# Fitting a minibinder to a DUF2059 domain

How can a small protein cover a greasy surface with charged residues along its edges? That is the problem posed by this mostly helical, methionine-rich site on a DUF2059 domain-containing protein from Marinobacterium. Every structure and binding outcome here is a prediction, with no experimental measurement behind it.

Target, possibly one domain of the protein: MRTLKYSLVLLWMLASPLQAAGLSTTAIEAYLETLPQVRALAEQLEAKGQGDFLKREIMPGTEHFDPHQRGVRALEQQAPDAHAELGRIVTASGFTSAGNWAQTGDRVVLAYGAVKVEAESPEILALAQSGASLDPAMLQMLSPEMRVQMQQAMTMAKAIAQVPAADKQMIRPYIARLDQAFEQ

Starting minibinder: MEEEEEFEEYLEFFEENFEEFREELKKPGGDGPPERKKFRKKLSEMTRKLLYIIKNTSKFSKEELEYLILLLKMALIYNLFFLFYMILYYFIP

Co-folded model of the target and the binder:
Amino acid sequence: MRTLKYSLVLLWMLASPLQAAGLSTTAIEAYLETLPQVRALAEQLEAKGQGDFLKREIMPGTEHFDPHQRGVRALEQQAPDAHAELGRIVTASGFTSAGNWAQTGDRVVLAYGAVKVEAESPEILALAQSGASLDPAMLQMLSPEMRVQMQQAMTMAKAIAQVPAADKQMIRPYIARLDQAFEQ
Amino acid sequence: MEEEEEFEEYLEFFEENFEEFREELKKPGGDGPPERKKFRKKLSEMTRKLLYIIKNTSKFSKEELEYLILLLKMALIYNLFFLFYMILYYFIP
């Protein structure tokens, strides 16, 4: 019976340090450094006719906003050579793995999105705060496709609303560079 | 009634624009980030117009006001989708 207590403590200690890191200028700079080669890899996949699964797998979820993580999992499953190349690209910039890069990428995109929403469409934050309940009569006015889109949007809005203030502060100097990378 | 004609004019304007937005969303990867940015800008303008109408007009019925609020939510939803798809285009050319 006493050995179970030590096992639980050990698991907790191993998990905490690797997942406690916040969004940092080092992480943002490393992420930005990877983008040209990640784009080149995406273009190679498209040229081989292997881009369609990625387009489908990255589509917004109804429960989580994690497109980088879903994209990396899809690559591992369906294009393992591309997954290995992604690993080489991101470790050259200081990430420990494609998964580590994907976690940073999702945080960067959420922080960027939060800053853009605050500046351009702050009403979206109110949608997230009000949006757990939709009026049933209004739901019946929507097609099934639009209901799914609304749930996807609510998930995105909640994720943006929950971005830490520290992450938004860290990303603000990089907005112009991110705008340029993702095109204005 | 004058009020009903004004409401219907607003509906036609917003429904016409929403059809354009829906058609653009059917193109995963789409025409690229400049087009997505253009649609987000138009959606932000529509959001501000809808908010102004809702706040400054007392002549709509409860049902009409609820539908205007739905249009507002749809404009916000499509704004988020175009923001996301603009970013995604980088990774799925």

Each mutant is built on the best design so far, the incumbent, and compared with it. Mutated residues belong to the binder, and the partners they touch belong to the target. When mutations come together, their separate effects are uncertain.

## Ile77Leu

Q: Ile77, in the binder's third helix, touches target Met150 and Ala153. What is your call on Ile77Leu: keep, cut or indifferent?

A: Keep; predicted binding improves. Leucine also reaches Leu127, Leu134 and Met154, probably because branching farther from the backbone suits this hydrophobic pocket.

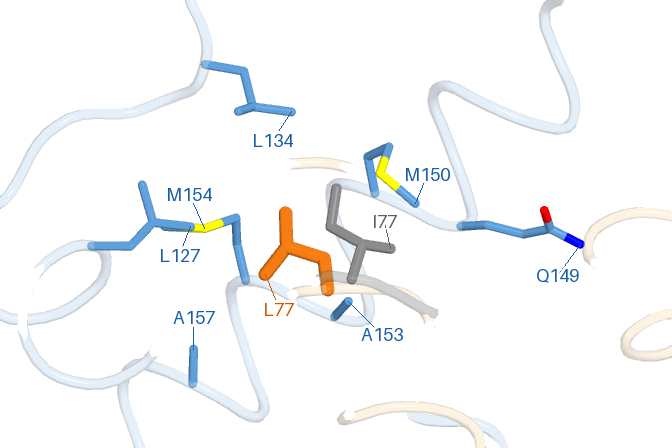
Ile77Leu near Leu127, Leu134, Met150 and Met154, with the old side chain gray, the new one orange and target residues blue. In every panel, a dashed line is a polar contact in that particular model; only those that persist from model to model count as bonds in the text.

## Arg40Lys/Lys73Leu

Q: Arg40, in helix two, forms a salt bridge with target Glu120; Lys73, in helix three, touches Leu127 and Leu134. How would predicted binding shift with Arg40Lys/Lys73Leu?

A: It would likely weaken sharply. Leu73 retains both partners, but Lys40 only grazes Glu120, making the lost salt bridge a plausible cause.

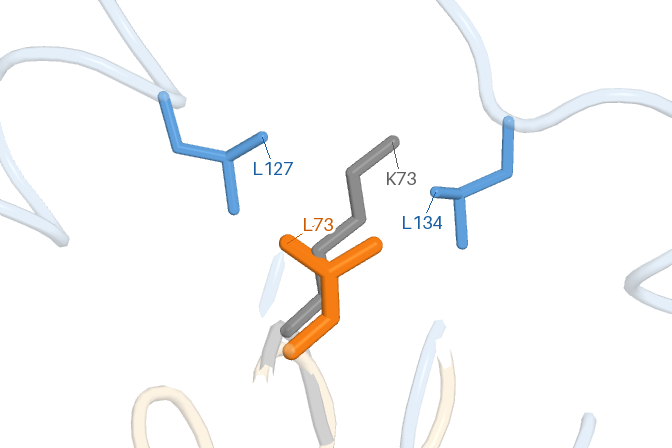
Lys73Leu beside target Leu127 and Leu134.

## Leu88Phe/Pro93Ile

Q: Leu88, late in helix three, touches target Ile58 and Pro67; terminal Pro93 meets Ala42 and Glu43. Would Leu88Phe/Pro93Ile be expected to raise or lower binding?

A: Lower it greatly, most likely. Phe88 adds Phe65, His68 and Val109, while Ile93 moves to Leu54, Lys55 and Ile58. These contacts do not explain the loss.

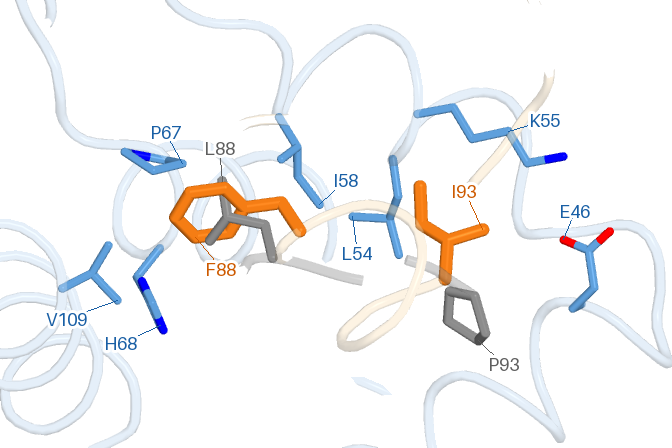
Leu88Phe/Pro93Ile among target Leu54, Lys55, Ile58, Pro67 and His68.

## Leu25Tyr

Q: Leu25, in helix one, rests against target Gln149. Does Leu25Tyr make the modelled association less stable?

A: Yes, the modelled association becomes less stable. Tyrosine merely brushes Met59 and Gln149, suggesting that its ring fits this edge poorly.

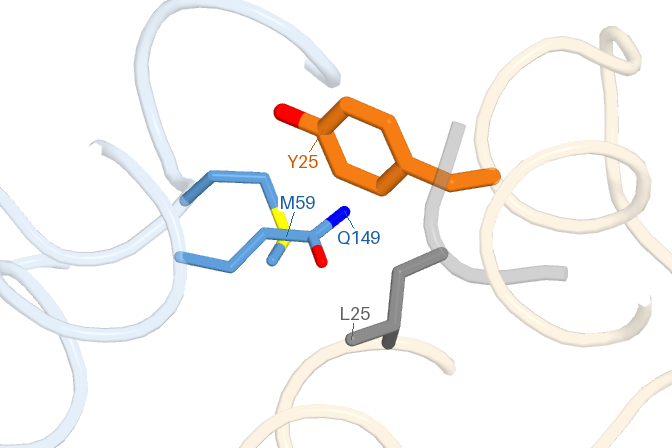
Leu25Tyr near target Met59 and Gln149.

## Tyr90Ser/Phe91Met

Q: At the end of helix three, Tyr90 hydrogen-bonds to target Tyr31 and His68 and touches Leu35, Val38, Arg39 and Phe182. Phe91 meets Val38, Gly71 and Trp101. Keep, cut or indifferent on Tyr90Ser/Phe91Met?

A: Keep; computed binding improves. Ser90 makes backbone-mediated hydrogen bonds with Arg39 and Phe182, and Met91 settles against His68 and Phe182. Smaller or more flexible side chains may seat the helix end better than adjacent rings.

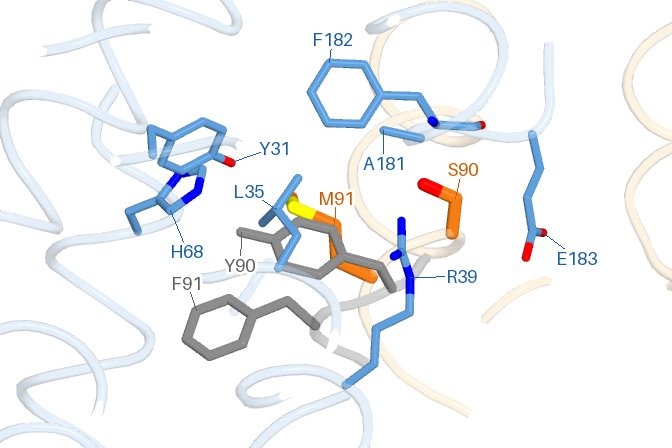
Tyr90Ser/Phe91Met near target Tyr31, Arg39, His68 and Phe182.

## Phe18His/Ile87Leu

Q: Phe18, in helix one, grazes target Met146; Ile87, in helix three, contacts Val109, Tyr112 and Phe182. How would computed binding respond to Phe18His/Ile87Leu?

A: It would probably weaken greatly. His18 has no lasting partner, and Leu87 loses Val109. Isoleucine's shape may matter here, though histidine could also disturb the binder's fold.

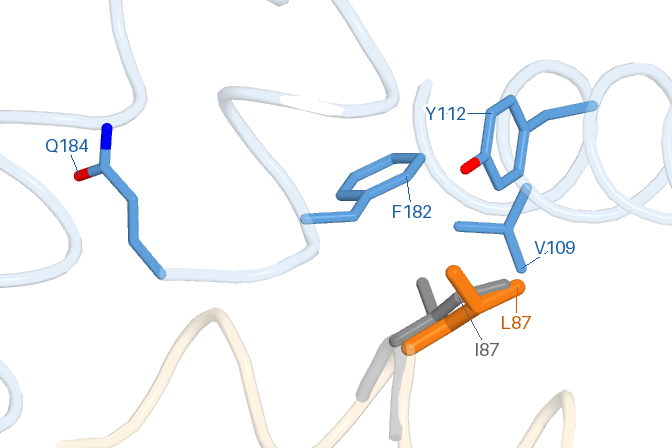
Ile87Leu beside target Val109, Tyr112 and Phe182.

## Leu77Tyr/Leu88Ile

Q: Leu77 occupies the pocket that includes target Leu134; Leu88 touches Ile58, Met59 and Pro67. Is Leu77Tyr/Leu88Ile predicted to raise or lower binding?

A: Lower it substantially, by prediction. Tyr77 hydrogen-bonds to the Ala132 backbone but loses Leu134, while Ile88 adds Pro60. The pocket may be poorly suited to a large, polar-tipped ring.

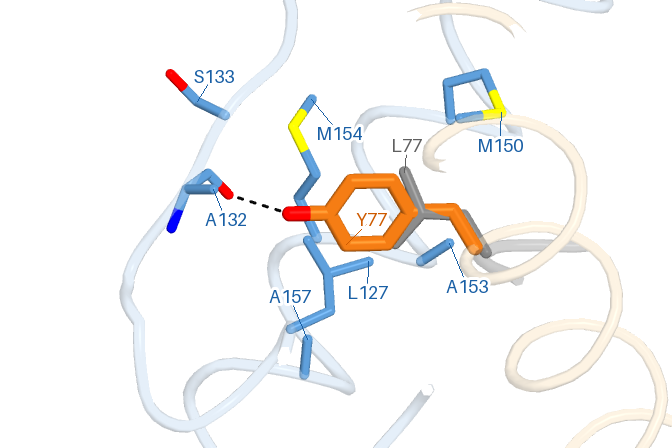
Leu77Tyr among target Leu127, Ala132, Met150 and Met154.

## Phe81Trp/Ile87Ser

Q: Midway along helix three, Phe81 touches target Met59, Gln149, Gln152, Ala153 and Met156; Ile87 meets Val109, Tyr112 and Phe182. Does Phe81Trp/Ile87Ser destabilize the modelled complex?

A: Yes, it is predicted to be far less stable. Trp81 hydrogen-bonds to Gln152 and Ser87 to Gln184, but serine gives up Val109 and Tyr112. The new bonds probably cannot repay that lost hydrophobic contact.

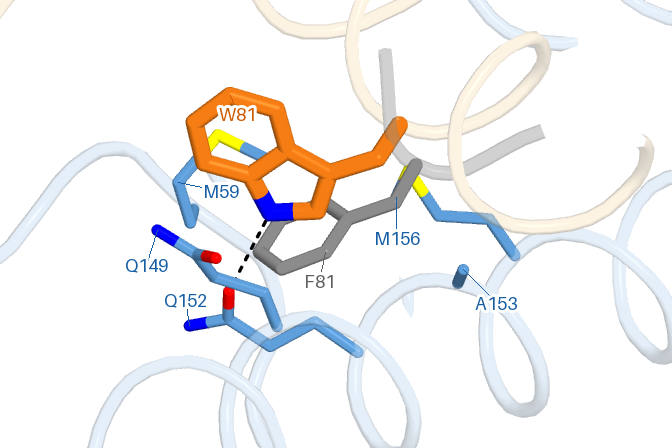
Phe81Trp near target Met59, Gln149, Gln152 and Met156.

## Tyr85Leu/Leu88Ile

Q: Tyr85, in helix three, touches target Met59; Leu88 meets Ile58, Met59 and Pro67. What is your call on Tyr85Leu/Leu88Ile?

A: Keep; predicted binding improves. Leu85 adds Pro60, and Ile88 trades Met59 for Pro60 and Phe65. These aliphatic side chains seem to match the nonpolar target loop. Ile88's success here also points toward Tyr77 as the earlier liability.

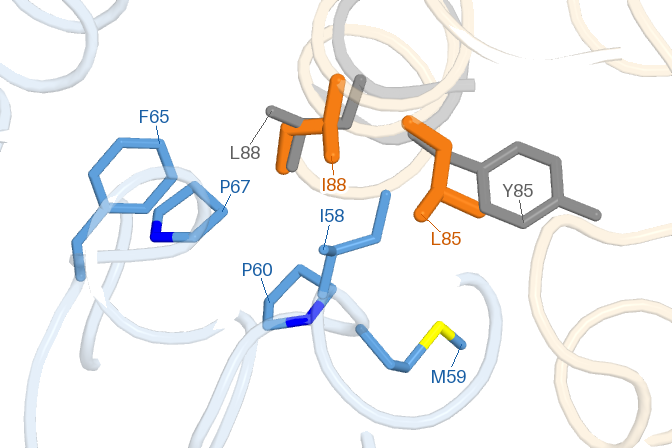
Tyr85Leu/Leu88Ile against target Ile58, Met59, Pro60, Phe65 and Pro67.

## Gly29Pro/Phe60Tyr

Q: In the binder's loops, Gly29 skims target Met59 and Phe60 has no regular partner. How would predicted binding shift with Gly29Pro/Phe60Tyr?

A: It would likely weaken markedly. Pro29 touches Lys55, displacing binder Pro28 as its partner, and Tyr60 stays off the target. Proline may restrict a loop that needs glycine's freedom.

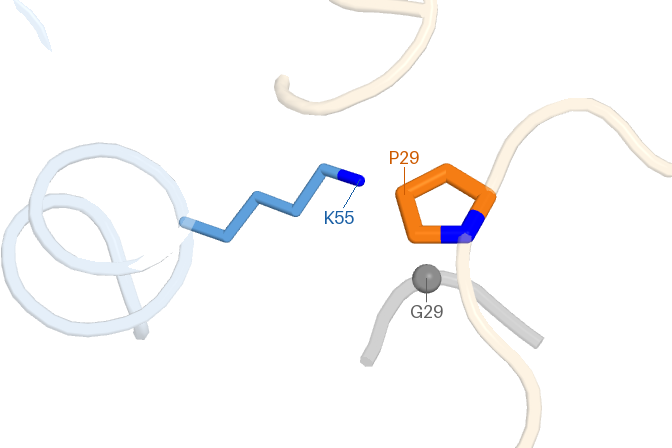
Gly29Pro near target Lys55, with the old binder laid onto the new pose.

## Met74Ile/Ile92Phe

Q: Met74, in helix three, touches target Leu142, Met146 and Met150; Ile92, in the tail, meets Ala42, Lys55 and Ile58. Would Met74Ile/Ile92Phe be expected to raise or lower binding?

A: Lower it, most likely. Ile74 loses Leu142, perhaps for lack of reach, while Phe92 exchanges Ile58 for Glu46 and Leu54.

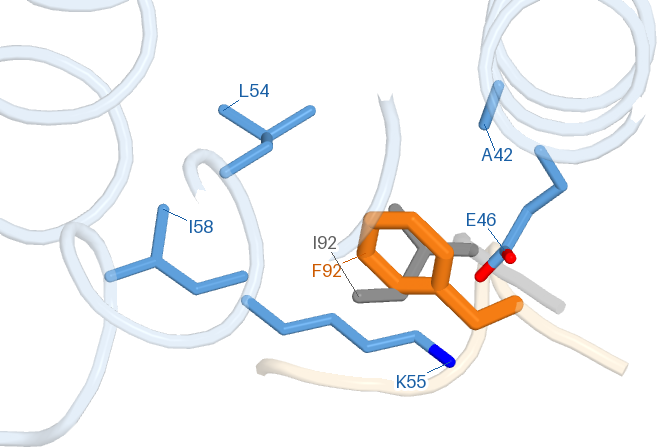
Ile92Phe among target Ala42, Glu46, Leu54, Lys55 and Ile58.

## Arg22Ser/Lys73Ser

Q: Arg22, in helix one, forms a salt bridge with target Glu145 and contacts Met146 and Gln149; Lys73 touches Leu127 and Leu134. Does Arg22Ser/Lys73Ser loosen the predicted association?

A: No, computed stability is about the same, and the incumbent stays. Ser22 loses the salt bridge but hydrogen-bonds to Gln149, and Ser73 hardly reaches either leucine. Neither long side chain appears essential.

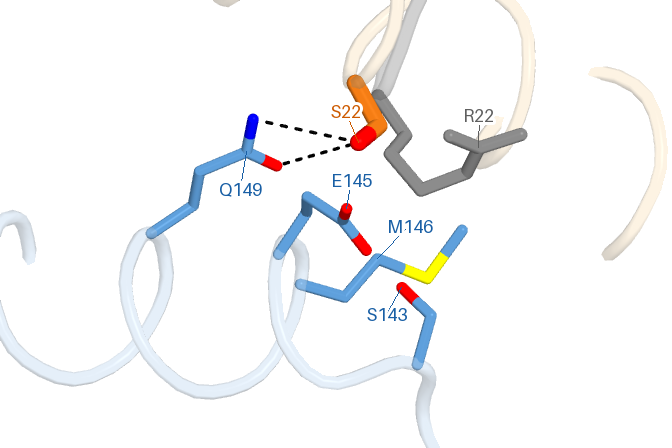
Arg22Ser near target Glu145, Met146 and Gln149.

## Ile88Arg/Tyr89Glu

Q: Ile88 touches target Ile58, Pro60, Phe65 and Pro67. Tyr89 lies against Lys55, Ile58 and Met59, hydrogen-bonding to the Lys55 backbone. Keep, cut or indifferent on Ile88Arg/Tyr89Glu?

A: Cut; predicted binding worsens. The binder shifts, Arg88 leaves the nonpolar loop while contacting Lys55 and Ile58, and Glu89 makes only a backbone hydrogen bond with Arg39. Charges probably suit this patch poorly.

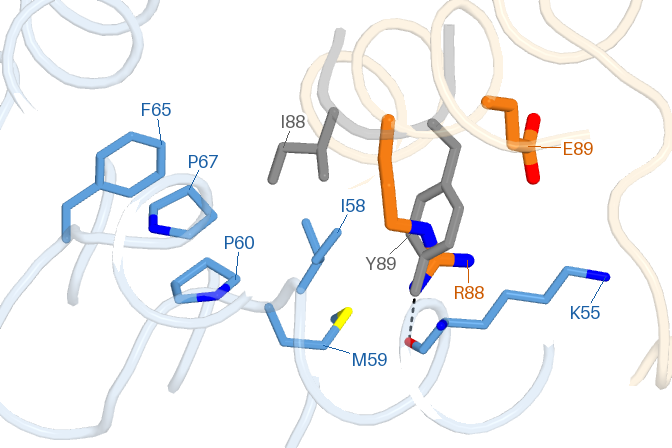
Ile88Arg/Tyr89Glu near target Lys55, Ile58, Pro60 and Phe65.

## Glu66Tyr/Leu80Phe

Q: In helix three, Glu66 grazes target Met138, and Leu80 sits against Ile124, Met156 and Ala157. How would modelled binding change with Glu66Tyr/Leu80Phe?

A: It would probably weaken severely. The model cannot place the binder reliably, so no new contacts can be trusted. Crowding at the central position 80 is one possibility.

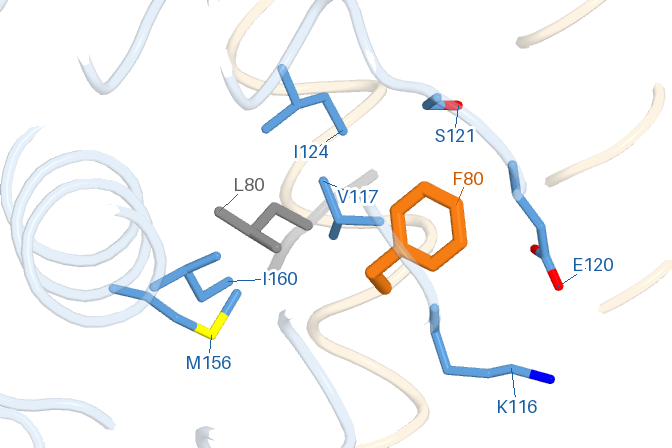
Leu80Phe with target Val117, Ile124, Met156 and Ile160.

## Phe81Leu/Tyr89Val

Q: Phe81 spans target Met59, Pro60, Gln149, Gln152, Ala153 and Met156; Tyr89 covers Lys55, Ile58 and Met59. Is Phe81Leu/Tyr89Val predicted to raise or lower binding?

A: Lower it, most likely. Leu81 retains only Pro60, Gln149 and Met156, and Val89 has no persistent partner. Both replacements seem too small to cover these surfaces.

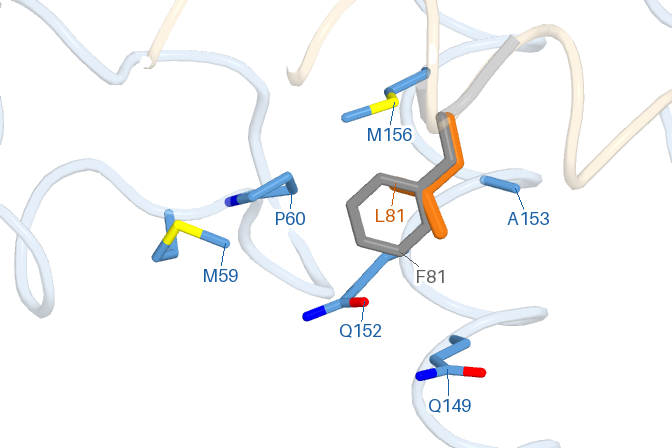
Phe81Leu near target Met59, Pro60, Gln149 and Met156.

## Phe18Ile/Asn79Leu

Q: Phe18 brushes target Met146, while Asn79, in helix three, touches Ile124. Does Phe18Ile/Asn79Leu make the computed association less stable?

A: Yes, much less stable in the model. Both positions keep their partners, so their contacts offer no explanation. Phe18 has now been replaced in two poor mutants and may support the binder's fold.

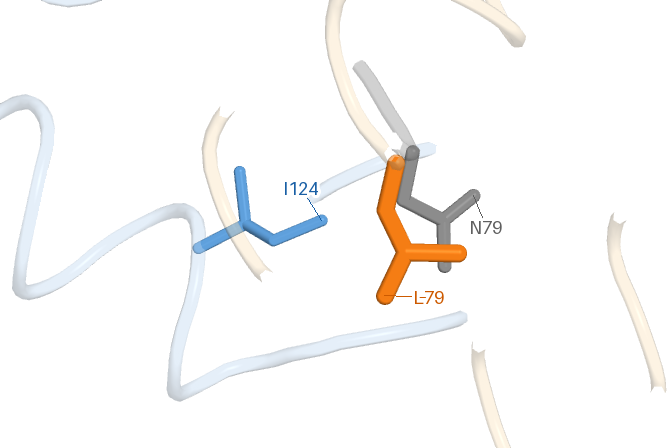
Asn79Leu beside target Ile124.

## Leu77Ile/Tyr89Phe

Q: Leu77 reaches target Leu134 within its pocket, and Tyr89 hydrogen-bonds to the Lys55 backbone. What is your call on Leu77Ile/Tyr89Phe?

A: Cut; predicted binding worsens greatly. Ile77 loses Leu134, and Phe89 preserves the ring contacts without the hydrogen bond. The first mutant implicates isoleucine, but the missing hydroxyl may contribute.

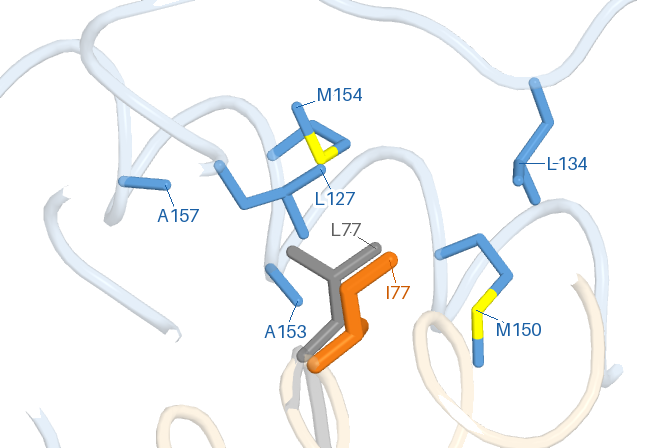
Leu77Ile among target Leu127, Leu134, Met150 and Met154.

## Glu15Met

Q: Glu15, in helix one, makes no lasting contact with the target. How would predicted binding shift with Glu15Met?

A: It would probably not shift, so the incumbent stays. Met15 reaches Met146, but this peripheral contact apparently adds little.

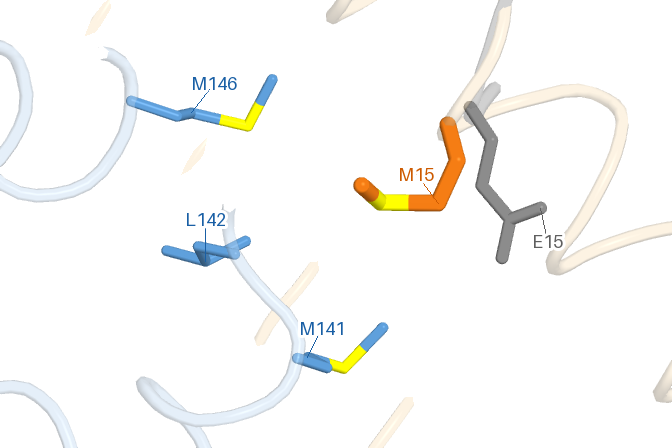
Glu15Met near target Met141, Leu142 and Met146.

## The resulting design

The best design carries Ile77Leu/Tyr85Leu/Leu88Ile/Tyr90Ser/Phe91Met. It is predicted to bind far better than the start, with a confidently modelled interface.

Final sequence: MEEEEEFEEYLEFFEENFEEFREELKKPGGDGPPERKKFRKKLSEMTRKLLYIIKNTSKFSKEELEYLILLLKMALLYNLFFLFLMIIYSMIP

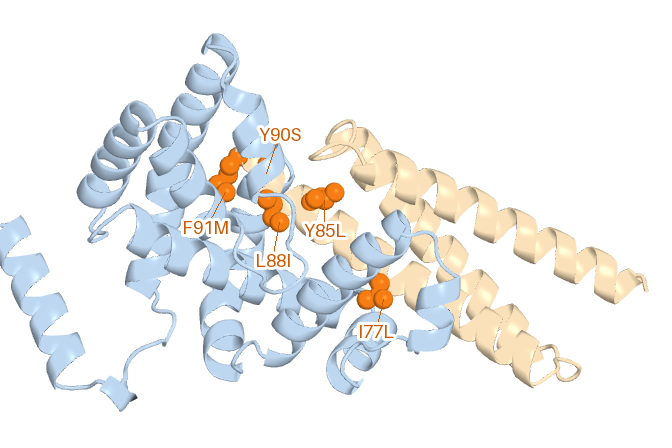
The final complex, with the target pale blue, the binder pale orange and side chains that differ from the start as orange spheres.

## What this target wants

The predictions favor a closely fitted hydrophobic face on the binder's third helix. Leucine at 77, reaching target Leu134, is the only gain traced to a single mutation. Evidence from paired mutations favors Met74, Leu80 and aromatic Phe81 along the methionine-rich surface, Ile87 against target Val109, and Leu85 and Ile88 against the loop around target Pro60. Binder Phe84, never mutated, also sits centrally.

Toward the tail, the models prefer Tyr89 with its hydroxyl, then small Ser90 and flexible Met91, followed by Ile92 and Pro93. Binder Arg40's salt bridge to target Glu120 seems worth retaining, whereas Arg22's appears dispensable.

The predictions discourage new rings at binder positions 25, 77, 80 and 88, charges at 88 and 89, and serine at 87. They also counsel caution with Phe18 and Gly29, which may shape the binder despite scarcely touching the target.